Interface variants of a minibinder against an actinomycete acyl carrier protein

The target was an acyl carrier protein from Actinomycetes, possibly one domain of a larger chain. Its binding site was a largely helical, nonpolar surface bordered by acidic side chains, and the binder was a 64-residue minibinder that faced it with two helices.

Target sequence: MIETTLQGQAQGTVDEAVVASVRAALAAVLKRDAATITGDTRLFDDLGLDSTSVLELLLELENEIGAEFDPDDLEQRHFETVTTLSEYVTEHVSR

Starting binder sequence: SLAEYLRQRQAIIDEGLRKIREMQAAWRAKPDPGSLAARSEWLNKTVAVVKEFLAKMKVLKANN

Folding the sequences together gives this model.
């Protein structure tokens, strides 16, 4: 009898390369060590992301990986954690 | 022209940053800026300004 059956990833689909890029962009904008940033990290509560840093982060992600943020479907929940932002970006990266 | 596009892009960025700085100064002047309700309101306003910025950028890109 094992509880390891909980290894299923019930969360949305996240590209690990996107997660790495989001972590790197946050580290650069906030001058933090990317190693301290995890998927569960809360952008405002844990990292102290401020309003100007949000704008800089979006510009950095557009520049680095071609992320396109759509004003019609971007919502505040996407800025709650690294994971929720990465899920949004995964669906909005142009190649 | 590319030069005009870059000037207009920078103007949109500068305006967005100015609005955000004004909002941040007002936020820091509040008596209880650390409360959960105040943070939620601030986040909501921040995202609204970001969406306005993105809409302007979308229009600019469509014109070029």

On the target, Phe44, Val54, Leu55, Leu58, Leu59, Phe69, Pro71 and Phe79 made up the nonpolar surface, beside the polar Ser51, Thr52 and Gln76. The acidic border included Asp45, Asp50, Glu62, Asp72 and Glu75. All structures and effects described here came from computational prediction, and none was measured. Each variant was compared with its parent, the best design up to that point.

The predicted effect of changing binder threonine 46 to valine was neutral. Valine, similar in shape, still lay against target Ser51 and Val54 but had no hydroxyl to hydrogen bond with the serine. Binder Trp42 also lost its bond to that serine, while binder Gln24 gained one, which may have compensated. The edit was not kept.

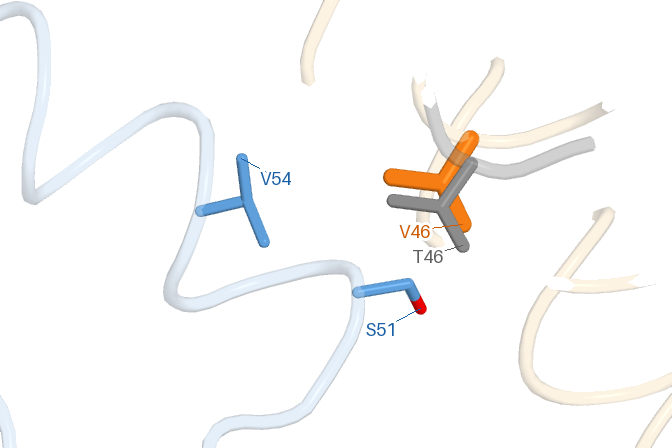
Threonine 46 to valine beside target Ser51 and Val54, with the old side chain gray, the new one orange and target residues blue. The close-ups each come from a single predicted structure, whose polar contacts are dashed; a bond that most other predictions lack is treated as absent in the text.

Our calculations indicated that glutamine 24 to valine, phenylalanine 53 to glutamate and alanine 55 to threonine together disfavored complex formation. No reliable pose emerged, and the parent was retained. In the parent, Gln24 hydrogen bonded to target Asp50, Phe53 covered target Leu55 and Leu59, and Ala55 grazed target Pro71. Placing a charge against the leucines was a plausible cost, although the edits could not be separated.

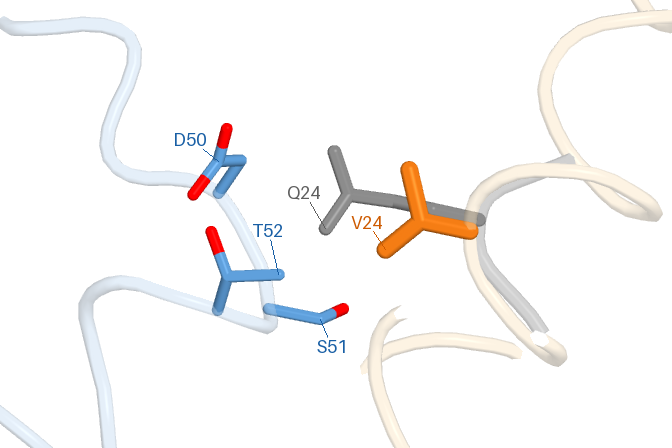
Glutamine 24 to valine near target Asp50, Ser51 and Thr52.

With alanine 55 changed to leucine, the complex was predicted to hold much as before. Leucine, like alanine, only brushed target Pro71, suggesting that the extra bulk found little surface to cover. Binder Trp42 lost contact with target Asp50, and the edit was set aside.

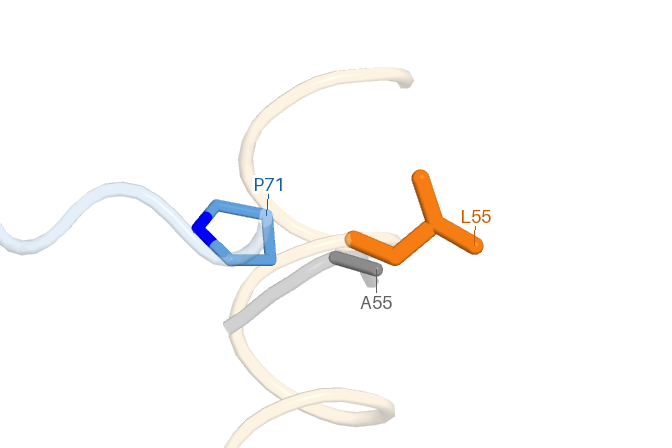
Alanine 55 to leucine beside target Pro71.

Our model estimated that valine 47 to phenylalanine boosted binding. From the binder's second helix, valine had touched target Gln76 and Phe79, and the ring kept both contacts while extending to target Phe44. A larger nonpolar side chain probably filled the space by these aromatic residues more completely. Binder Gln24 also gained a hydrogen bond to the backbone of target Ser51. This variant became the parent.

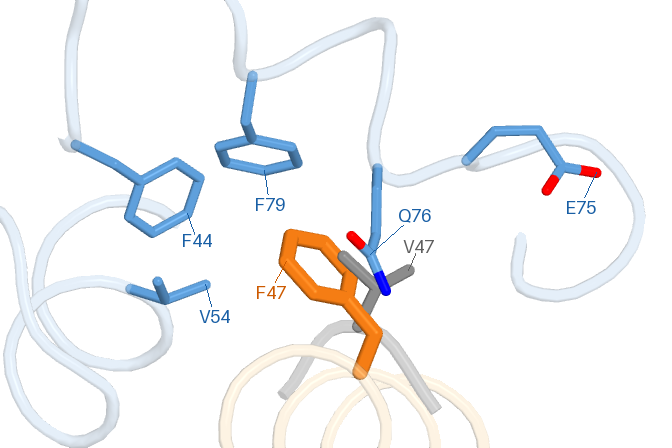
Valine 47 to phenylalanine among target Phe44, Gln76 and Phe79.

The combined effect of arginine 9 to tyrosine, phenylalanine 47 to tyrosine and alanine 55 to leucine was a large reduction in predicted binding. The binder could not be placed with confidence, and the edits were dropped. Because Leu55 had been tolerated in the earlier binder, the other edits were the likelier causes. One removed the charge that paired with target Glu62, and the other added a hydroxyl that might be hard to bury by target Phe44 and Phe79.

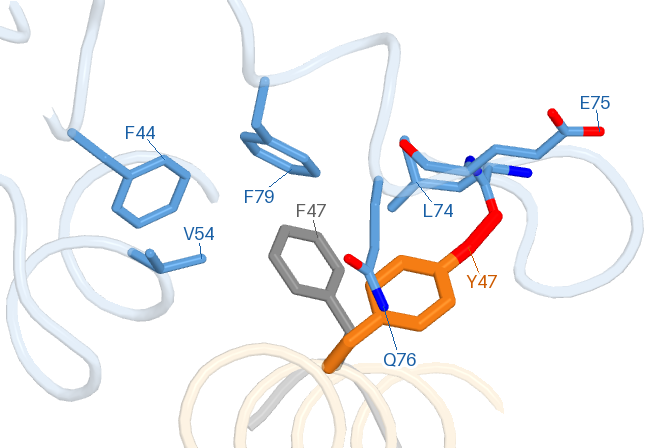
Phenylalanine 47 to tyrosine among target Phe44, Gln76 and Phe79.

Our calculations indicated that lysine 61 to tyrosine was neutral toward complex formation. Near the binder's C terminus, a salt bridge to target Glu62 gave way to a hydrogen bond with that residue and a contact with target Glu68. Binder Lys58 also paired with target Asp70. These exchanges apparently balanced, and the parent was unchanged.

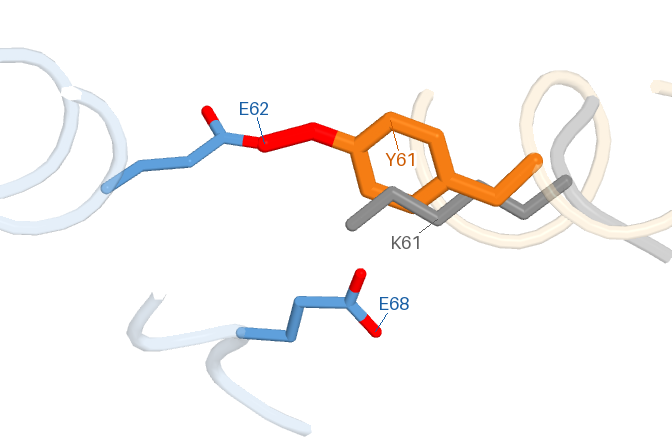
Lysine 61 to tyrosine near target Glu62 and Glu68.

After lysine 61 was changed to alanine, the modelled complex remained about as strong as the parent's. Alanine gave up the salt bridge to target Glu62 and made no persistent contact, so the bridge probably contributed little, as is common for ion pairs exposed to water. Lysine was retained.

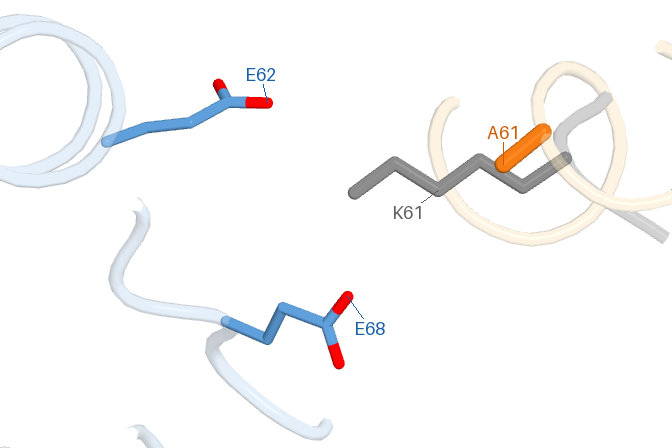
Lysine 61 to alanine near target Glu62 and Glu68.

Our model estimated that leucine 43 to isoleucine, lysine 51 to glutamine and leucine 54 to tryptophan together greatly diminished binding. In the parent, Leu43 rested on target Phe44, Lys51 hydrogen bonded to the backbone of target Leu74, and Leu54 sat among target Leu58, Phe69 and Pro71. Tryptophan may have been too large for that space, but without a dependable pose or separate edits the cause remained open. The variant was discarded.

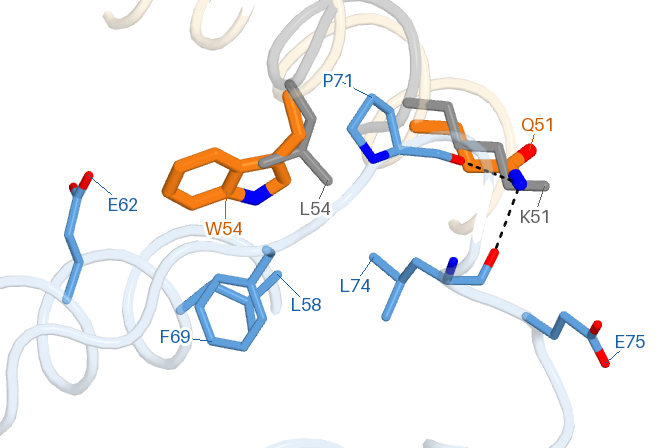
Leucine 54 to tryptophan and lysine 51 to glutamine near target Leu58, Phe69, Pro71 and Leu74.

The effect of phenylalanine 47 to glutamine was a large reduction in computed binding. The bound arrangement became uncertain, and phenylalanine was kept. A flexible, polar amide was presumably a poor substitute for the ring that had lain against target Phe44, Gln76 and Phe79.

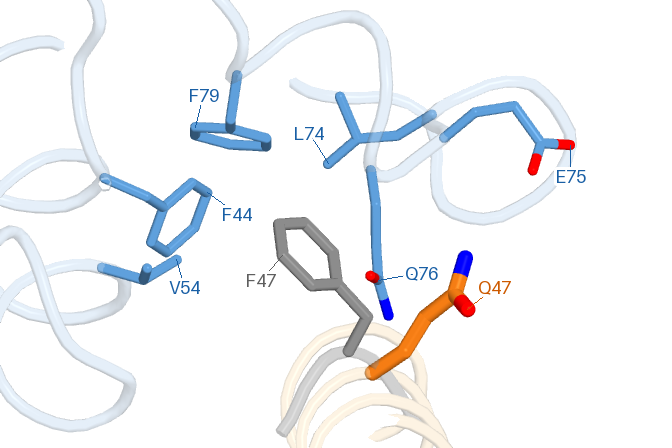
Phenylalanine 47 to glutamine among target Phe44, Gln76 and Phe79.

Our calculations indicated that isoleucine 20 to leucine strongly favored complex formation. At this position in the first helix, both isomers touched target Ser51, Thr52 and Leu55, so their own contacts did not explain the gain. Moving the side-chain branch may have let the helix settle better, since binder Leu17 gained contact with target Thr52 and binder Gln24 gained a hydrogen bond to target Ser51. The edit was carried forward.

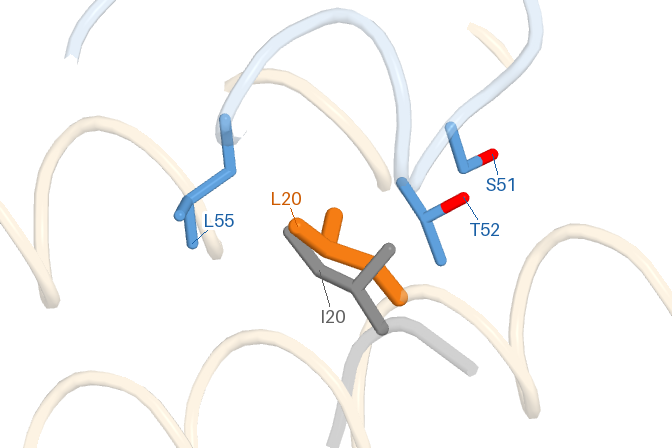
Isoleucine 20 to leucine beside target Ser51, Thr52 and Leu55.

Owing to leucine 17 to phenylalanine, methionine 23 to isoleucine and tryptophan 42 to valine, made together, the predicted complex strengthened. Binder Phe17 kept leucine's contacts with target Thr52 and Leu55 and also reached target Glu56 and Leu59. Position 23 still only grazed target Ser51, as did Val42, which gave up tryptophan's hydrogen bond to that serine and its contacts with target Phe44 and Asp50. Binder Arg28 and Lys58 formed salt bridges with target Asp50 and Asp72, respectively. No single edit could be credited, and all three passed into the new parent.

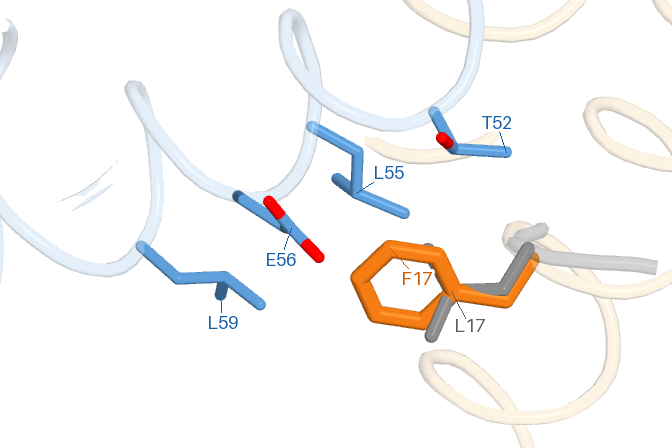
Leucine 17 to phenylalanine beside target Thr52, Leu55, Glu56 and Leu59.

Our model estimated that glutamine 24 to isoleucine left binding essentially unchanged. Isoleucine touched target Ser51 and Thr52 but lacked glutamine's hydrogen bonds to the serine. Salt bridges from binder Arg28 and Arg39 to target Asp50 and Asp45 also disappeared. This polar network therefore seemed replaceable, although the edit was not adopted.

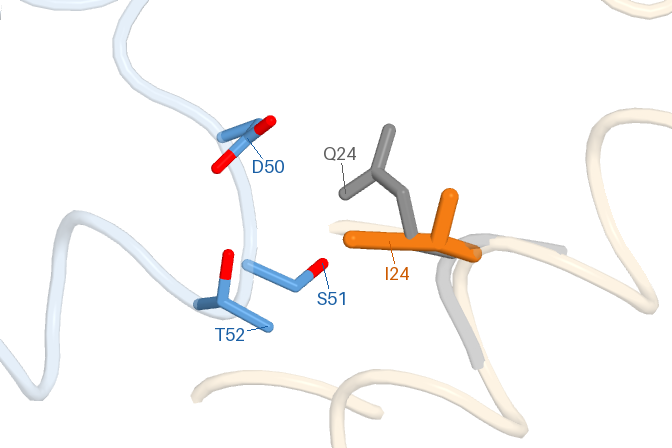
Glutamine 24 to isoleucine near target Asp50, Ser51 and Thr52.

The predicted effect of phenylalanine 17 to tyrosine was neutral. Both rings covered target Thr52, Leu55, Glu56 and Leu59, and this partly polar patch apparently accommodated the hydroxyl without benefiting from it. The parent was retained.

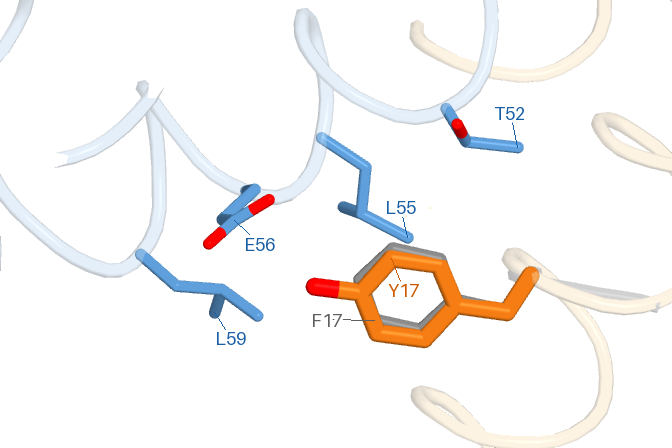
Phenylalanine 17 to tyrosine beside target Thr52, Leu55, Glu56 and Leu59.

Our calculations indicated that phenylalanine 53 to valine neither favored nor disfavored complex formation. Valine maintained the contact with target Leu55, suggesting that a ring was unnecessary. Among other shifts, binder Phe47 and Val50 came against target Val54, while salt bridges were lost at target Asp45 and Asp72 and gained at target Glu68. The edit was not kept.

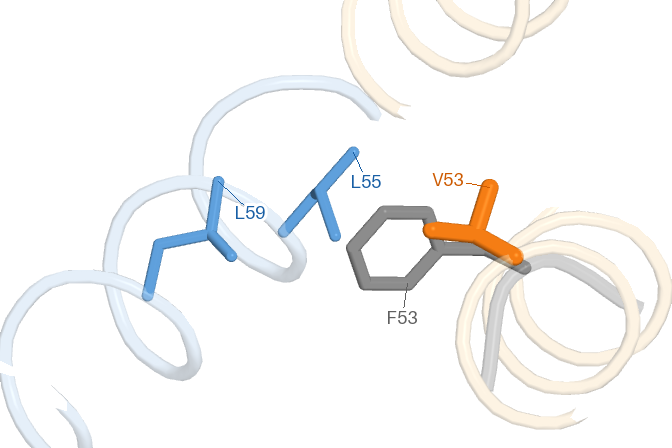
Phenylalanine 53 to valine near target Leu55 and Leu59.

Owing to the reversion of phenylalanine 47 to valine, the modelled complex weakened. Valine still met target Gln76 and Phe79 but fell short of target Phe44. This mirrored the earlier gain and supported the inference that the ring's reach mattered, so Phe47 stayed in the binder.

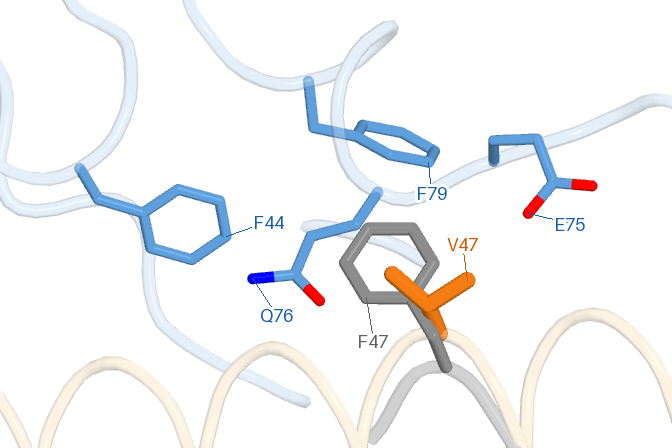
Phenylalanine 47 to valine among target Phe44, Gln76 and Phe79.

Our model estimated that phenylalanine 17 to leucine, glutamine 24 to glutamate and phenylalanine 53 to threonine together did not appreciably change binding. Binder Leu17 no longer reached target Glu56 or Leu59, Glu24 kept the hydrogen bonds to target Ser51 despite the like charge of target Asp50 nearby, and Thr53 still touched target Leu55. New contacts from binder Phe47 and Val50 to target Val54 may have offset the losses, which included salt bridges to target Asp50 and Asp72. The parent remained in place.

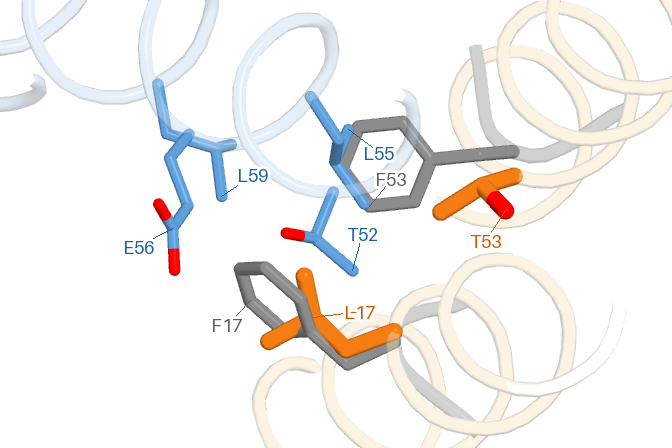
Phenylalanine 17 to leucine and phenylalanine 53 to threonine near target Thr52, Leu55, Glu56 and Leu59.

The effect of phenylalanine 53 to tyrosine on computed binding was neutral. The ring lay against target Leu55 as before, and the hydroxyl found no partner on the target. The edit was not carried forward.

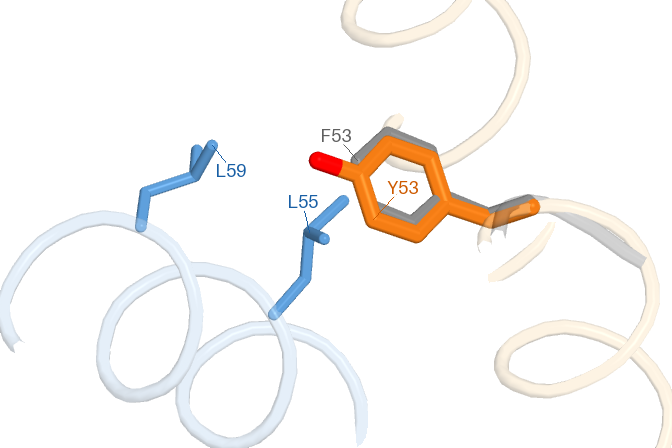
Phenylalanine 53 to tyrosine near target Leu55 and Leu59.

The best design overall differed from the start by Phe17, Leu20, Ile23, Val42 and Phe47. It ranked far above the starting binder, and its interface was predicted with confidence.

Final binder sequence: SLAEYLRQRQAIIDEGFRKLREIQAAWRAKPDPGSLAARSEVLNKTFAVVKEFLAKMKVLKANN

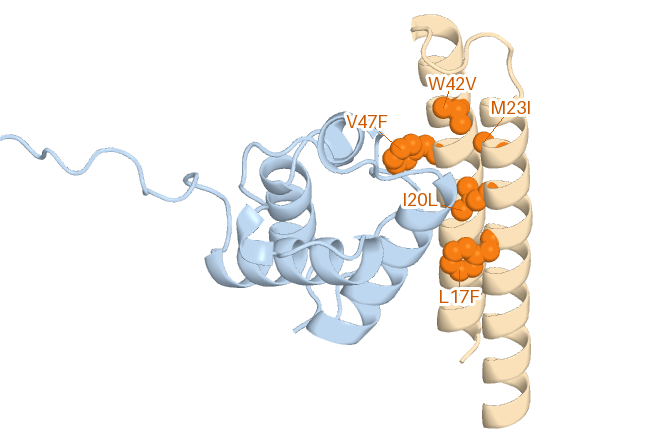
The final complex, with the target pale blue, the binder pale orange and side chains that differ from the start as orange spheres.

Overall, the predictions favored well-fitted nonpolar side chains on both binder helices. The clearest preferences were phenylalanine at 47, reaching target Phe44 and Phe79, and leucine over isoleucine at 20, against target Ser51, Thr52 and Leu55. Binder position 17 accepted phenylalanine or tyrosine, though a ring was not shown to be necessary, and position 53 accepted uncharged side chains of varied size. Polar contacts from binder positions 24, 46 and 61 could each be given up at little predicted cost. The predictions disfavored valine and especially glutamine at 47. On the weaker evidence of combined edits, they also favored keeping binder Arg9, Leu43, Lys51 and Leu54, and avoiding tyrosine at 47, glutamate at 53 and tryptophan at 54.